A binder for this site on the PEP-CTERM sorting domain-containing protein from Duganella had to solve a mixed chemical problem. Aromatic and aliphatic side chains lay among charged residues and exposed loop backbone, and covering the nonpolar groups risked stripping water from the polar ones. All structures, and every gain or loss in binding, were computed rather than measured.

Target sequence: MAALLSATASAANQQYHLSYTSSSLYGGSPWVVEADFTGQSEGDLIRQLQFSSLKIGGTSINSIDSAVPMYGDFGEAILSFSGKSNDFWLYGRQGAGVSASLRSYTAEAGREPDQLNAVLYFANGDGSTDEVGLSDFNLNASWTVTAVPEPETYTMLLLGLGTIILRGRRGKK

Starting minibinder: SNLSPKQQKFLKDLKVHGQRDIILESLKYMKRKGRSEEKIREHAKLLVKMLAFDYGLSDEEIEEVVDEIMKEVQ

This is the structural model for those sequences.
């Protein structure tokens, strides 16, 4: 009993993948937004967001700060499975001079004119910054949030928790 | 005028990149919802810390920038 409760507690946060294809175009093409993050689901809402990767229009961002809420309706940053209860803003960077912002607010209709905004910033050596971005007034149906199974290594660890893993003690068990 | 060059650049960039109005609307929304001044200020600090991390601002400089932003919410 205690071991099962402990295993349940250690799996409290889940891994998720976000995929979204913009309605707005940049250079004649939509942007694809993809992100990997962990969080704790509660119905349609995902709380305790921690992003590990972000890809906007083909540009990868792998150093991402903790997400903050845009308006704080839920007391913390929220990403929803449906996309209809979002309240988050995140910022990240990829090496010298490249950074990105992704934000989405949908929890109250009409409060934010753009339901999703994504921007890449490219710093120049002279202190100036170029920006390339897009906004969708309405979040479209391509908004997809899926649970990602834990890597096979962790799955095998969990399956073998009480029986298989023997650290340096062959034949003792 | 009492702000350092780094603080002034950050506040200018917030305006140029269109982030200032979003921050202000968020804070004014929280005020309309009856959130305390303390909670509104803490939210402003979270937003500033997120957006300013490449500007080399000290904690004191961040507090001063937040004070400037909070003047616009009153």
């Amino acid at each position: 009993m205690a071991a099962l409760l402990s295993a349940t507690a250690s799996a409290a946060n889940q891994q998720y993948h976000l995929s979204y294809t913009s309605s707005s175009l940049y250079g004649g093409s939509p942007w694809v937004v993809e992100a990997d993050f962990t969080g704790q689901s509660e119905g349609d809402l995902i709380r305790q967001l921690q992003f590990s990767s972000l890809k906007i229009g083909g540009t990868s961002i792998n150093s991402i700060d903790s997400a903050v809420p845009m308006y704080g309706d839920f007391g913390e940053a929220i990403l929803s499975f449906s996309g209809k209860s979002n309240d988050f803003w995140l910022y990240g960077r990829q090496g010298a001079g490249v950074s990105a912002s992704l934000r989405s607010y949908t929890a109250e209709a009409g409060r934010e004119p753009d339901q999703l905004n994504a921007v890449l910033y490219f710093a120049n050596g002279d202190g100036s910054t170029d920006e390339v971005g897009l906004s969708d007034f309405n979040l479209n149906a391509s908004w997809t949030v899926t649970a990602v199974p834990e890597p096979e290594t962790y799955t095998m660890l969990l399956l073998g928790l009480g029986t298989i893993i023997l650290r340096g003690r062959r034949g003792k068990k | 005028s009492n702000l350092s060059p780094k603080q002034q650049k950050f506040l200018k960039d917030l305006k140029v990149h269109g982030q200032r109005d979003i921050i202000l609307e968020s804070l004014k929304y929280m005020k309309r919802k009856g959130r305390s001044e303390e909670k509104i200020r803490e939210h402003a600090k979270l937003l500033v810390k997120m957006l300013a991390f490449d500007y080399g601002l000290s904690d004191e400089e961040i507090e001063e920038v937040v004070d400037e932003i909070m003047k616009e919410v009153q």

The binder's second and third helices lay across target Trp89 and the loop from Val68 to Asp73. Its first helix reached target Tyr121, Thr129 and Glu131.

## Mutant 1: I22Q+R32E

Binder Ile22 rested against target Trp89 and Arg103, while binder Arg32 sat near the like-charged target Arg111. The mutant was expected to reduce affinity. Gln22 kept the same neighbours, and Glu32 only grazed Arg111. A polar amide may have suited the tryptophan ring poorly, with no salt bridge from the charge reversal to compensate.

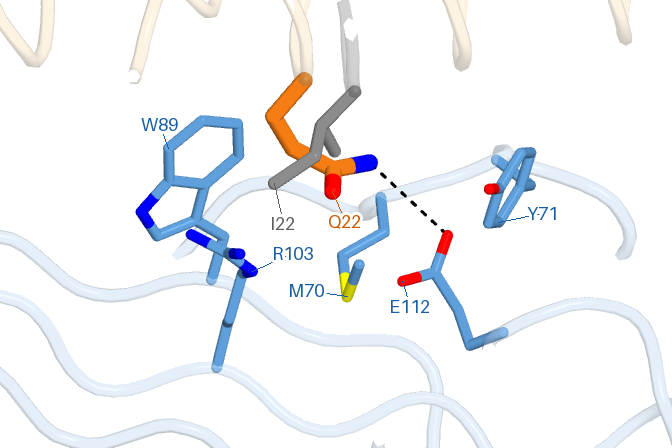
I22Q is shown with the old side chain gray, the new one orange, and target Met70, Tyr71, Trp89, Arg103 and Glu112 blue. Here and below, any dashes link polar atoms that lie close in one sampled model; the text follows the consensus of the predictions, so the two can differ.

## Mutant 2: S26G+R32H

In the second helix, Ser26 hydrogen-bonded to the backbone of target Met70 and touched Tyr71, and Arg32 faced target Arg111. These mutations were expected to reduce affinity sharply. No reliable bound arrangement emerged, so contacts could not explain why, though glycine's flexibility and missing side chain were plausible costs.

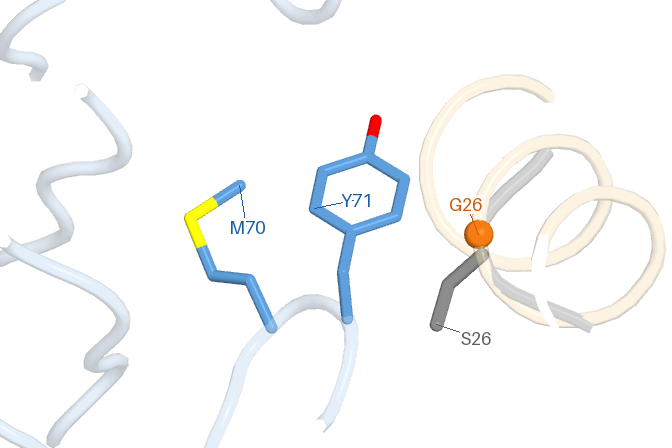
S26G is overlaid on the earlier design's pose, beside target Met70 and Tyr71.

## Mutant 3: E25F+F53I

Binder Glu25 lay against target Tyr71, and Phe53, in a binder loop, against target Asp65 and Arg93. A large reduction in affinity was expected. The binder could not be placed with confidence, leaving each mutation's part unknown.

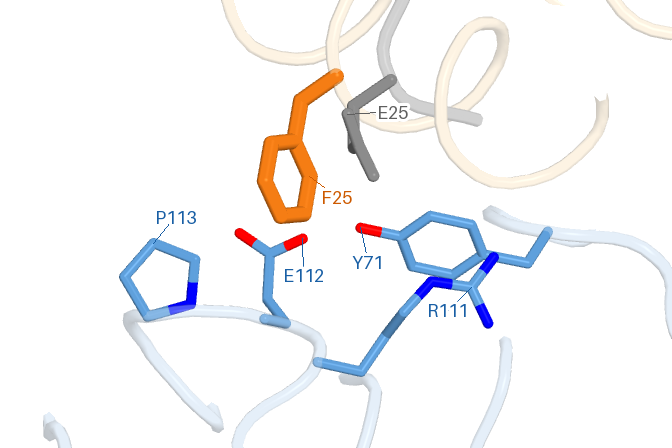
E25F is shown with target Tyr71, Arg111, Glu112 and Pro113.

## Mutant 4: I22P+S26P

Prolines replaced Ile22, on target Trp89 and Arg103, and Ser26, on target Met70 and Tyr71. The pair was expected to enhance affinity, and this became the best design so far.

Pro22 kept isoleucine's partners, while Pro26 traded serine's hydrogen bond for packing against Met70 and still met Tyr71. Elsewhere, binder Gln19 left Trp89, and binder Arg35 and His43 lost backbone hydrogen bonds to target Gly72 and Pro69, respectively. Proline usually disrupts helices, but here compact, rigid, nonpolar rings may have suited the aromatic surface. Neither proline could be credited alone.

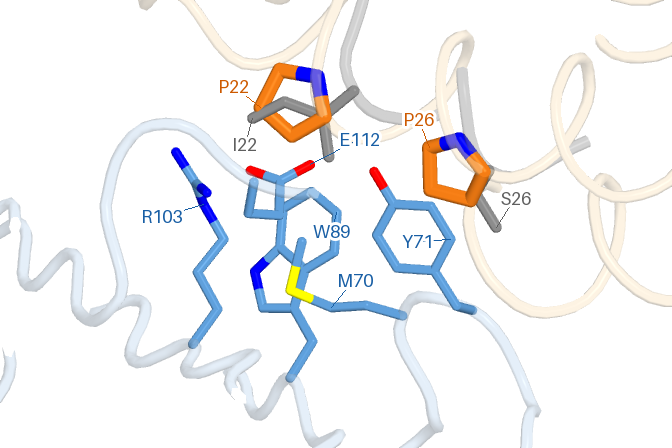
I22P+S26P is shown with target Met70, Tyr71, Trp89 and Arg103.

## Mutant 5: H43R+F53K

His43, in the third helix, touched target Pro69 and hydrogen-bonded to the Met70 backbone, while Phe53 leaned on target Arg93. Replacing both was expected to reduce affinity greatly. With no trustworthy pose, the cause remained unclear.

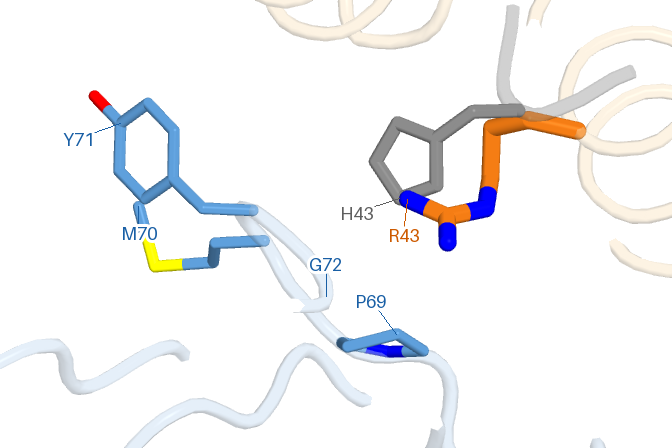
H43R is shown beside target Pro69, Met70, Tyr71 and Gly72.

## Mutant 6: E25D+M50Q

Binder Glu25 now only brushed target Tyr71, whereas Met50 nestled among target Val68, Trp89, Leu90 and Tyr91. Reduced affinity was expected. Asp25 remained marginal, and Gln50 hydrogen-bonded to the Trp89 backbone but left Leu90 and Tyr91. Binder Gln19, Pro22 and Ile23 also lost contacts. The new bond probably could not repay the lost hydrophobic packing.

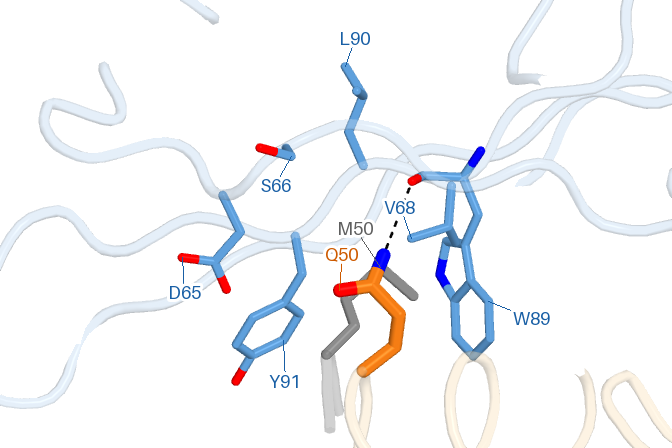
M50Q is shown among target Val68, Trp89, Leu90 and Tyr91.

## Mutant 7: K9Y+Q19N

Binder Lys9 hydrogen-bonded to the backbone of target Gly127, and Gln19 to target Tyr121. This mutant was expected to reduce affinity. Neither replacement held a lasting contact. Asparagine, a methylene shorter than glutamine, probably fell short, and tyrosine lacked lysine's flexible reach.

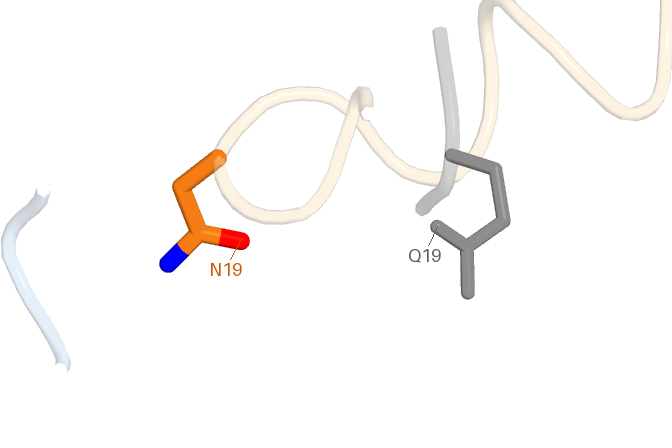
Q19N is shown with the old binder overlaid on the new pose and no target residue near enough to draw.

## Mutant 8: K9T+H17N

In the first helix, Lys9 reached target Gly127, and His17 lay on target Tyr121, Thr129 and Glu131, hydrogen-bonding to the last. The expected effect was to reduce affinity. Thr9 made no persistent contact, and Asn17 merely skimmed Glu131. Both side chains may have been too small to span the gap.

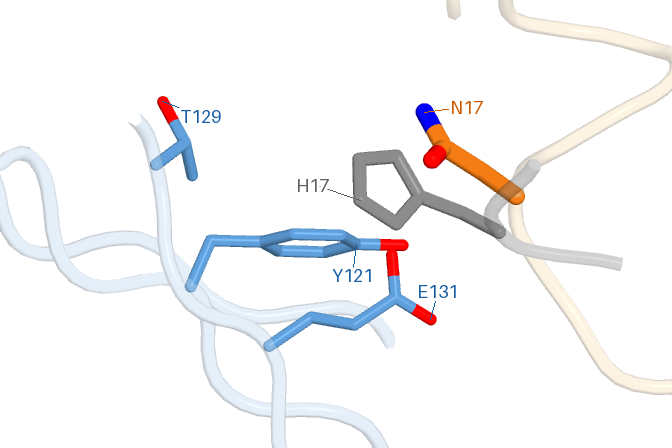
H17N is shown with target Tyr121, Thr129 and Glu131.

## Mutant 9: H17F+F53M

Binder His17 bridged target Tyr121, Thr129 and Glu131, and Phe53 covered target Arg93. Together, the mutations were expected to reduce affinity severely. The binder shifted, leaving Phe17 on Tyr121 alone and Met53 on target Asp65. Phenylalanine preserved a ring but could not hydrogen-bond to glutamate, which may have loosened an anchor.

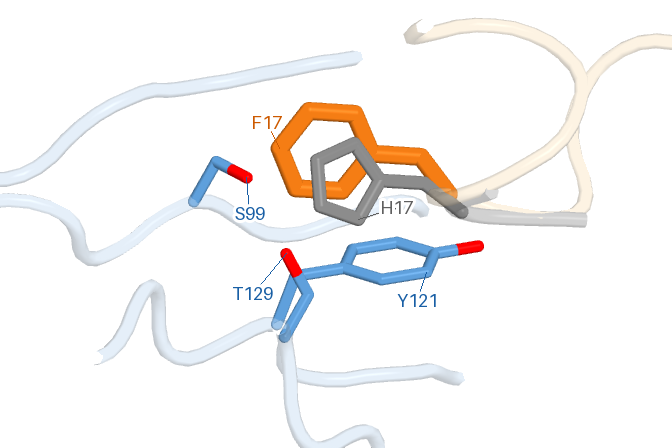
H17F is shown near target Ser99, Tyr121 and Thr129, with the old binder overlaid on the new pose.

## Mutant 10: E42A+L47F

In the third helix, Glu42 had no stable partner on the target, and Leu47 touched target Trp89. Enhanced affinity was expected, and both mutations joined the prolines in the best design so far.

Phe47 spanned target Val68, Met70 and Trp89, while Ala42 stayed out of contact. Binder Tyr29 and Met30 gained packing on target Asp73 and Tyr71, respectively, and His43 regained its bond to target Pro69, although binder Leu46 left Val68. The larger ring probably filled the space between strand and loop, but it was never tested without E42A.

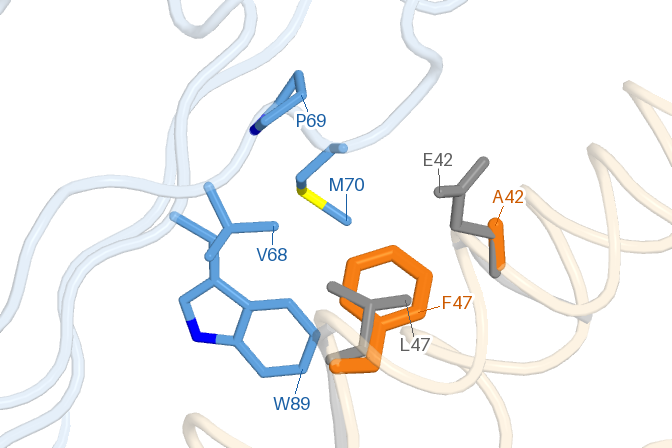
E42A+L47F is shown with target Val68, Pro69, Met70 and Trp89.

## Mutant 11: H17M+H43R

Binder His17 lay on target Tyr121 and Thr129 and bonded to Glu131, while His43 touched target Pro69 and bonded to its backbone. Exchanging both was expected to reduce affinity substantially. Met17 and Arg43 stayed against those residues without either hydrogen bond, and binder Met30 left target Tyr71. Packing alone apparently could not replace the directional bonds.

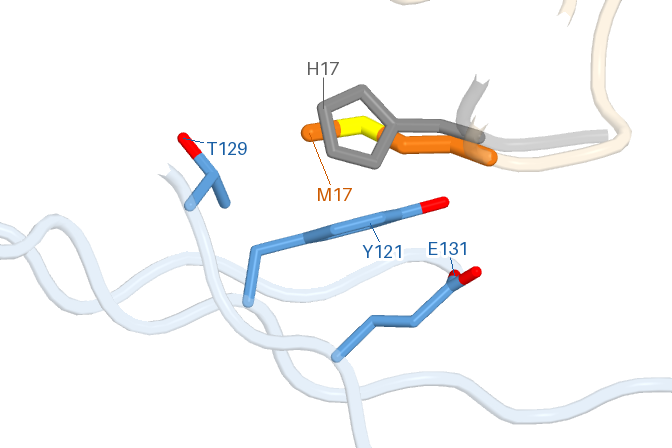
H17M is shown with target Tyr121, Thr129 and Glu131.

## Mutant 12: H17M+E72D

His17, the partner of target Tyr121, Thr129 and Glu131, changed alongside binder Glu72, a fourth-helix residue with no regular target contact. This combination was expected to reduce affinity. Met17 touched Tyr121 and hydrogen-bonded to it through its own backbone, but lost Thr129 and Glu131. Since Asp72 also stayed clear of the target, position 17 was the likelier cause.

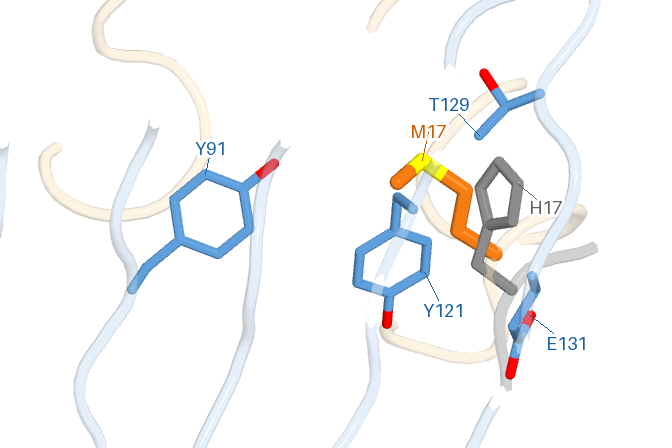
H17M is shown near target Tyr91, Tyr121, Thr129 and Glu131.

## Mutant 13: H43R+F53K

This pair returned with Phe47 present, removing His43 from target Pro69 and Phe53 from target Arg93. A steep reduction in affinity was expected. Arg43 bonded to the backbone of target Met70 and Tyr71, while binder Tyr29 and Met30 lost target Asp73 and Tyr71, respectively. Lys53 formed a salt bridge with target Asp65 but sat near Arg93. Charge repulsion and disturbed loop contacts may have outweighed the new bonds.

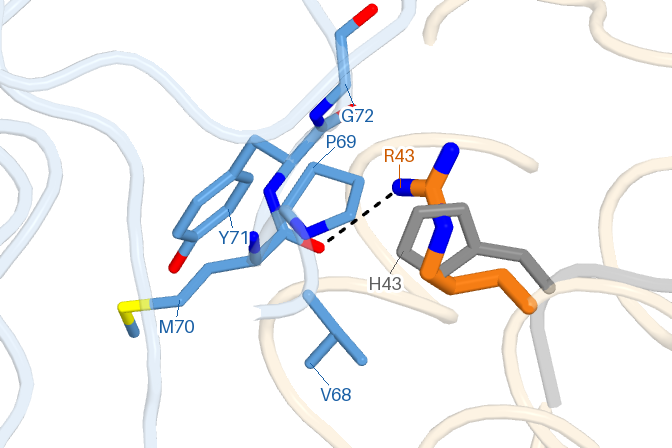
H43R is shown along the target loop from Val68 to Gly72.

## Mutant 14: H43Y+L51M

Binder His43 held target Pro69, and Leu51 pressed against target Trp89 and Tyr91. These third-helix mutations were expected to reduce affinity greatly. Tyrosine might have crowded the loop, but no dependable pose was available to check this.

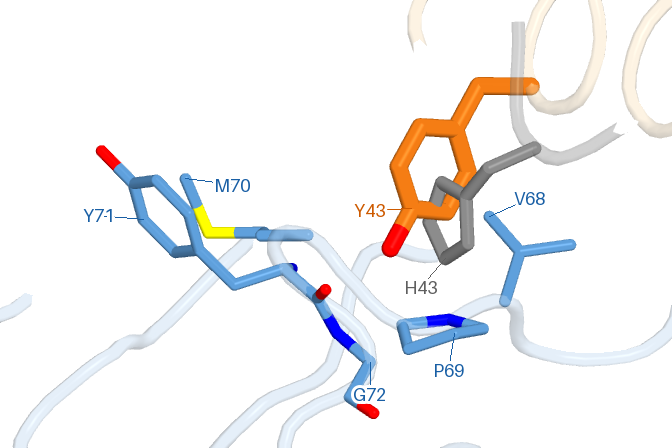
H43Y is shown beside target Val68 through Gly72.

## Mutant 15: H17M+F53K

Binder His17 met target Tyr121, Thr129 and Glu131, and Phe53 met target Arg93. Changing both was expected to reduce affinity. Met17 retained only Tyr121, and binder Tyr29 lost target Asp73. Lys53 stayed against Arg93 and formed a salt bridge with target Asp65, apparently too little compensation.

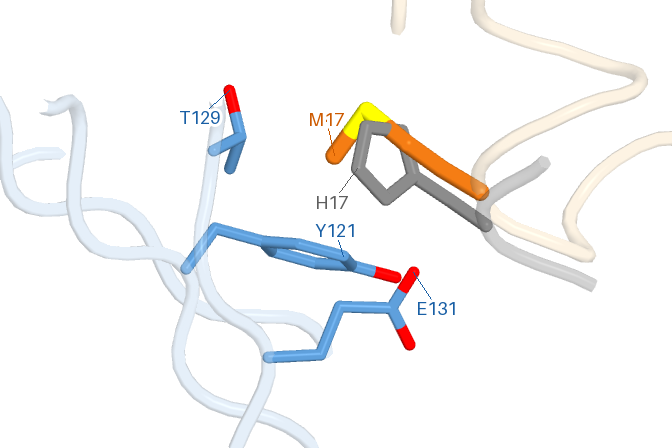
H17M is shown beside target Tyr121, Thr129 and Glu131.

## Mutant 16: V16R+F53K

Binder Val16 grazed target Glu131, while Phe53 rested on target Arg93. The expectation was reduced affinity. Arg16 scarcely reached Glu131 despite their opposite charges. Lys53 paired with target Asp65, but binder His17 and Tyr29 lost their hydrogen bonds to target Glu131 and Asp73. A salt bridge competing with water was perhaps worth less than the contacts lost.

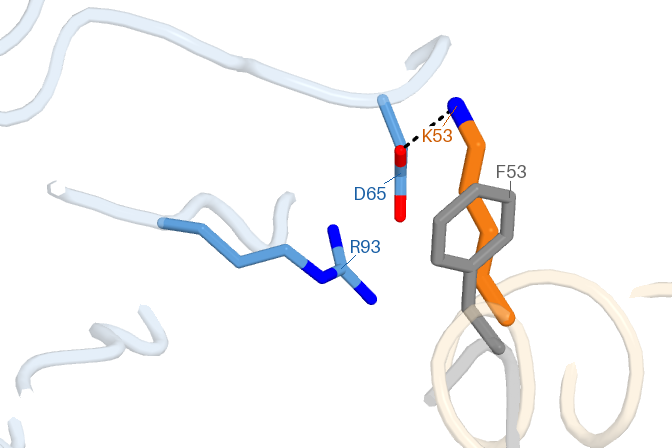
F53K is shown with target Asp65 and Arg93.

## Mutant 17: V16R+H43R

Arginines replaced Val16, at the fringe of target Glu131, and His43, bonded to target Pro69. They were expected to reduce affinity. Arg16 remained peripheral, Arg43 bonded instead to the backbone of target Met70, and binder Met30 left target Tyr71. Binder Lys9 regained its bond to target Gly127. Every mutant containing Arg43 fared worse, suggesting that its long side chain fitted this loop poorly.

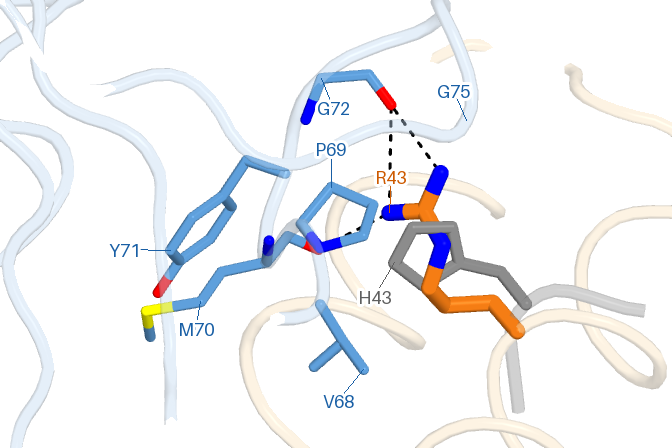
H43R is shown with target Val68 through Gly72, and Gly75.

## What the target wanted

The best design overall was mutant 10, carrying I22P+S26P+E42A+L47F. It was expected to enhance affinity greatly over the start, and its interface was predicted with confidence.

Final sequence: SNLSPKQQKFLKDLKVHGQRDPILEPLKYMKRKGRSEEKIRAHAKLFVKMLAFDYGLSDEEIEEVVDEIMKEVQ

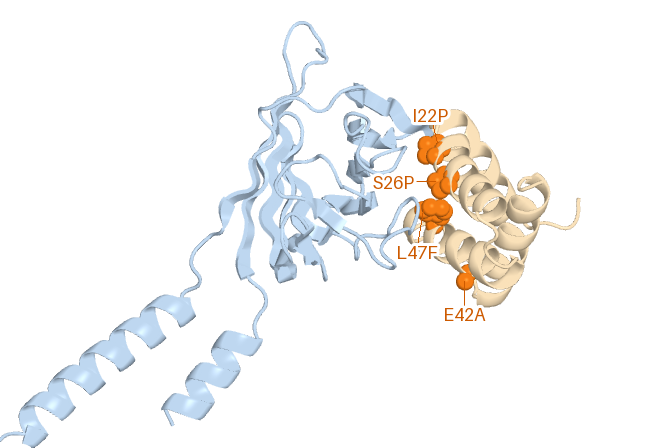
The final complex is shown with the target pale blue, the binder pale orange, and side chains that differ from the start as orange spheres.

The predictions favored a nonpolar centre over target Trp89 and the neighbouring loop: compact prolines at binder positions 22 and 26, an aromatic ring at 47, and hydrophobic Ile23, Met50 and Leu51. Around it, they favored hydrogen bonds from binder His17 to target Glu131, Gln19 to target Tyr121, Tyr29 to target Asp73 and His43 to the backbone of target Pro69, with Phe53 lying against target Arg93.

They disfavored mutants with glutamine at binder positions 22 or 50, glycine at 26, a shorter amide at 19, or any tested replacement for His17, His43 or Phe53, even when a salt bridge appeared. Because mutations came in pairs, these preferences remained inferences, best supported at the positions changed repeatedly.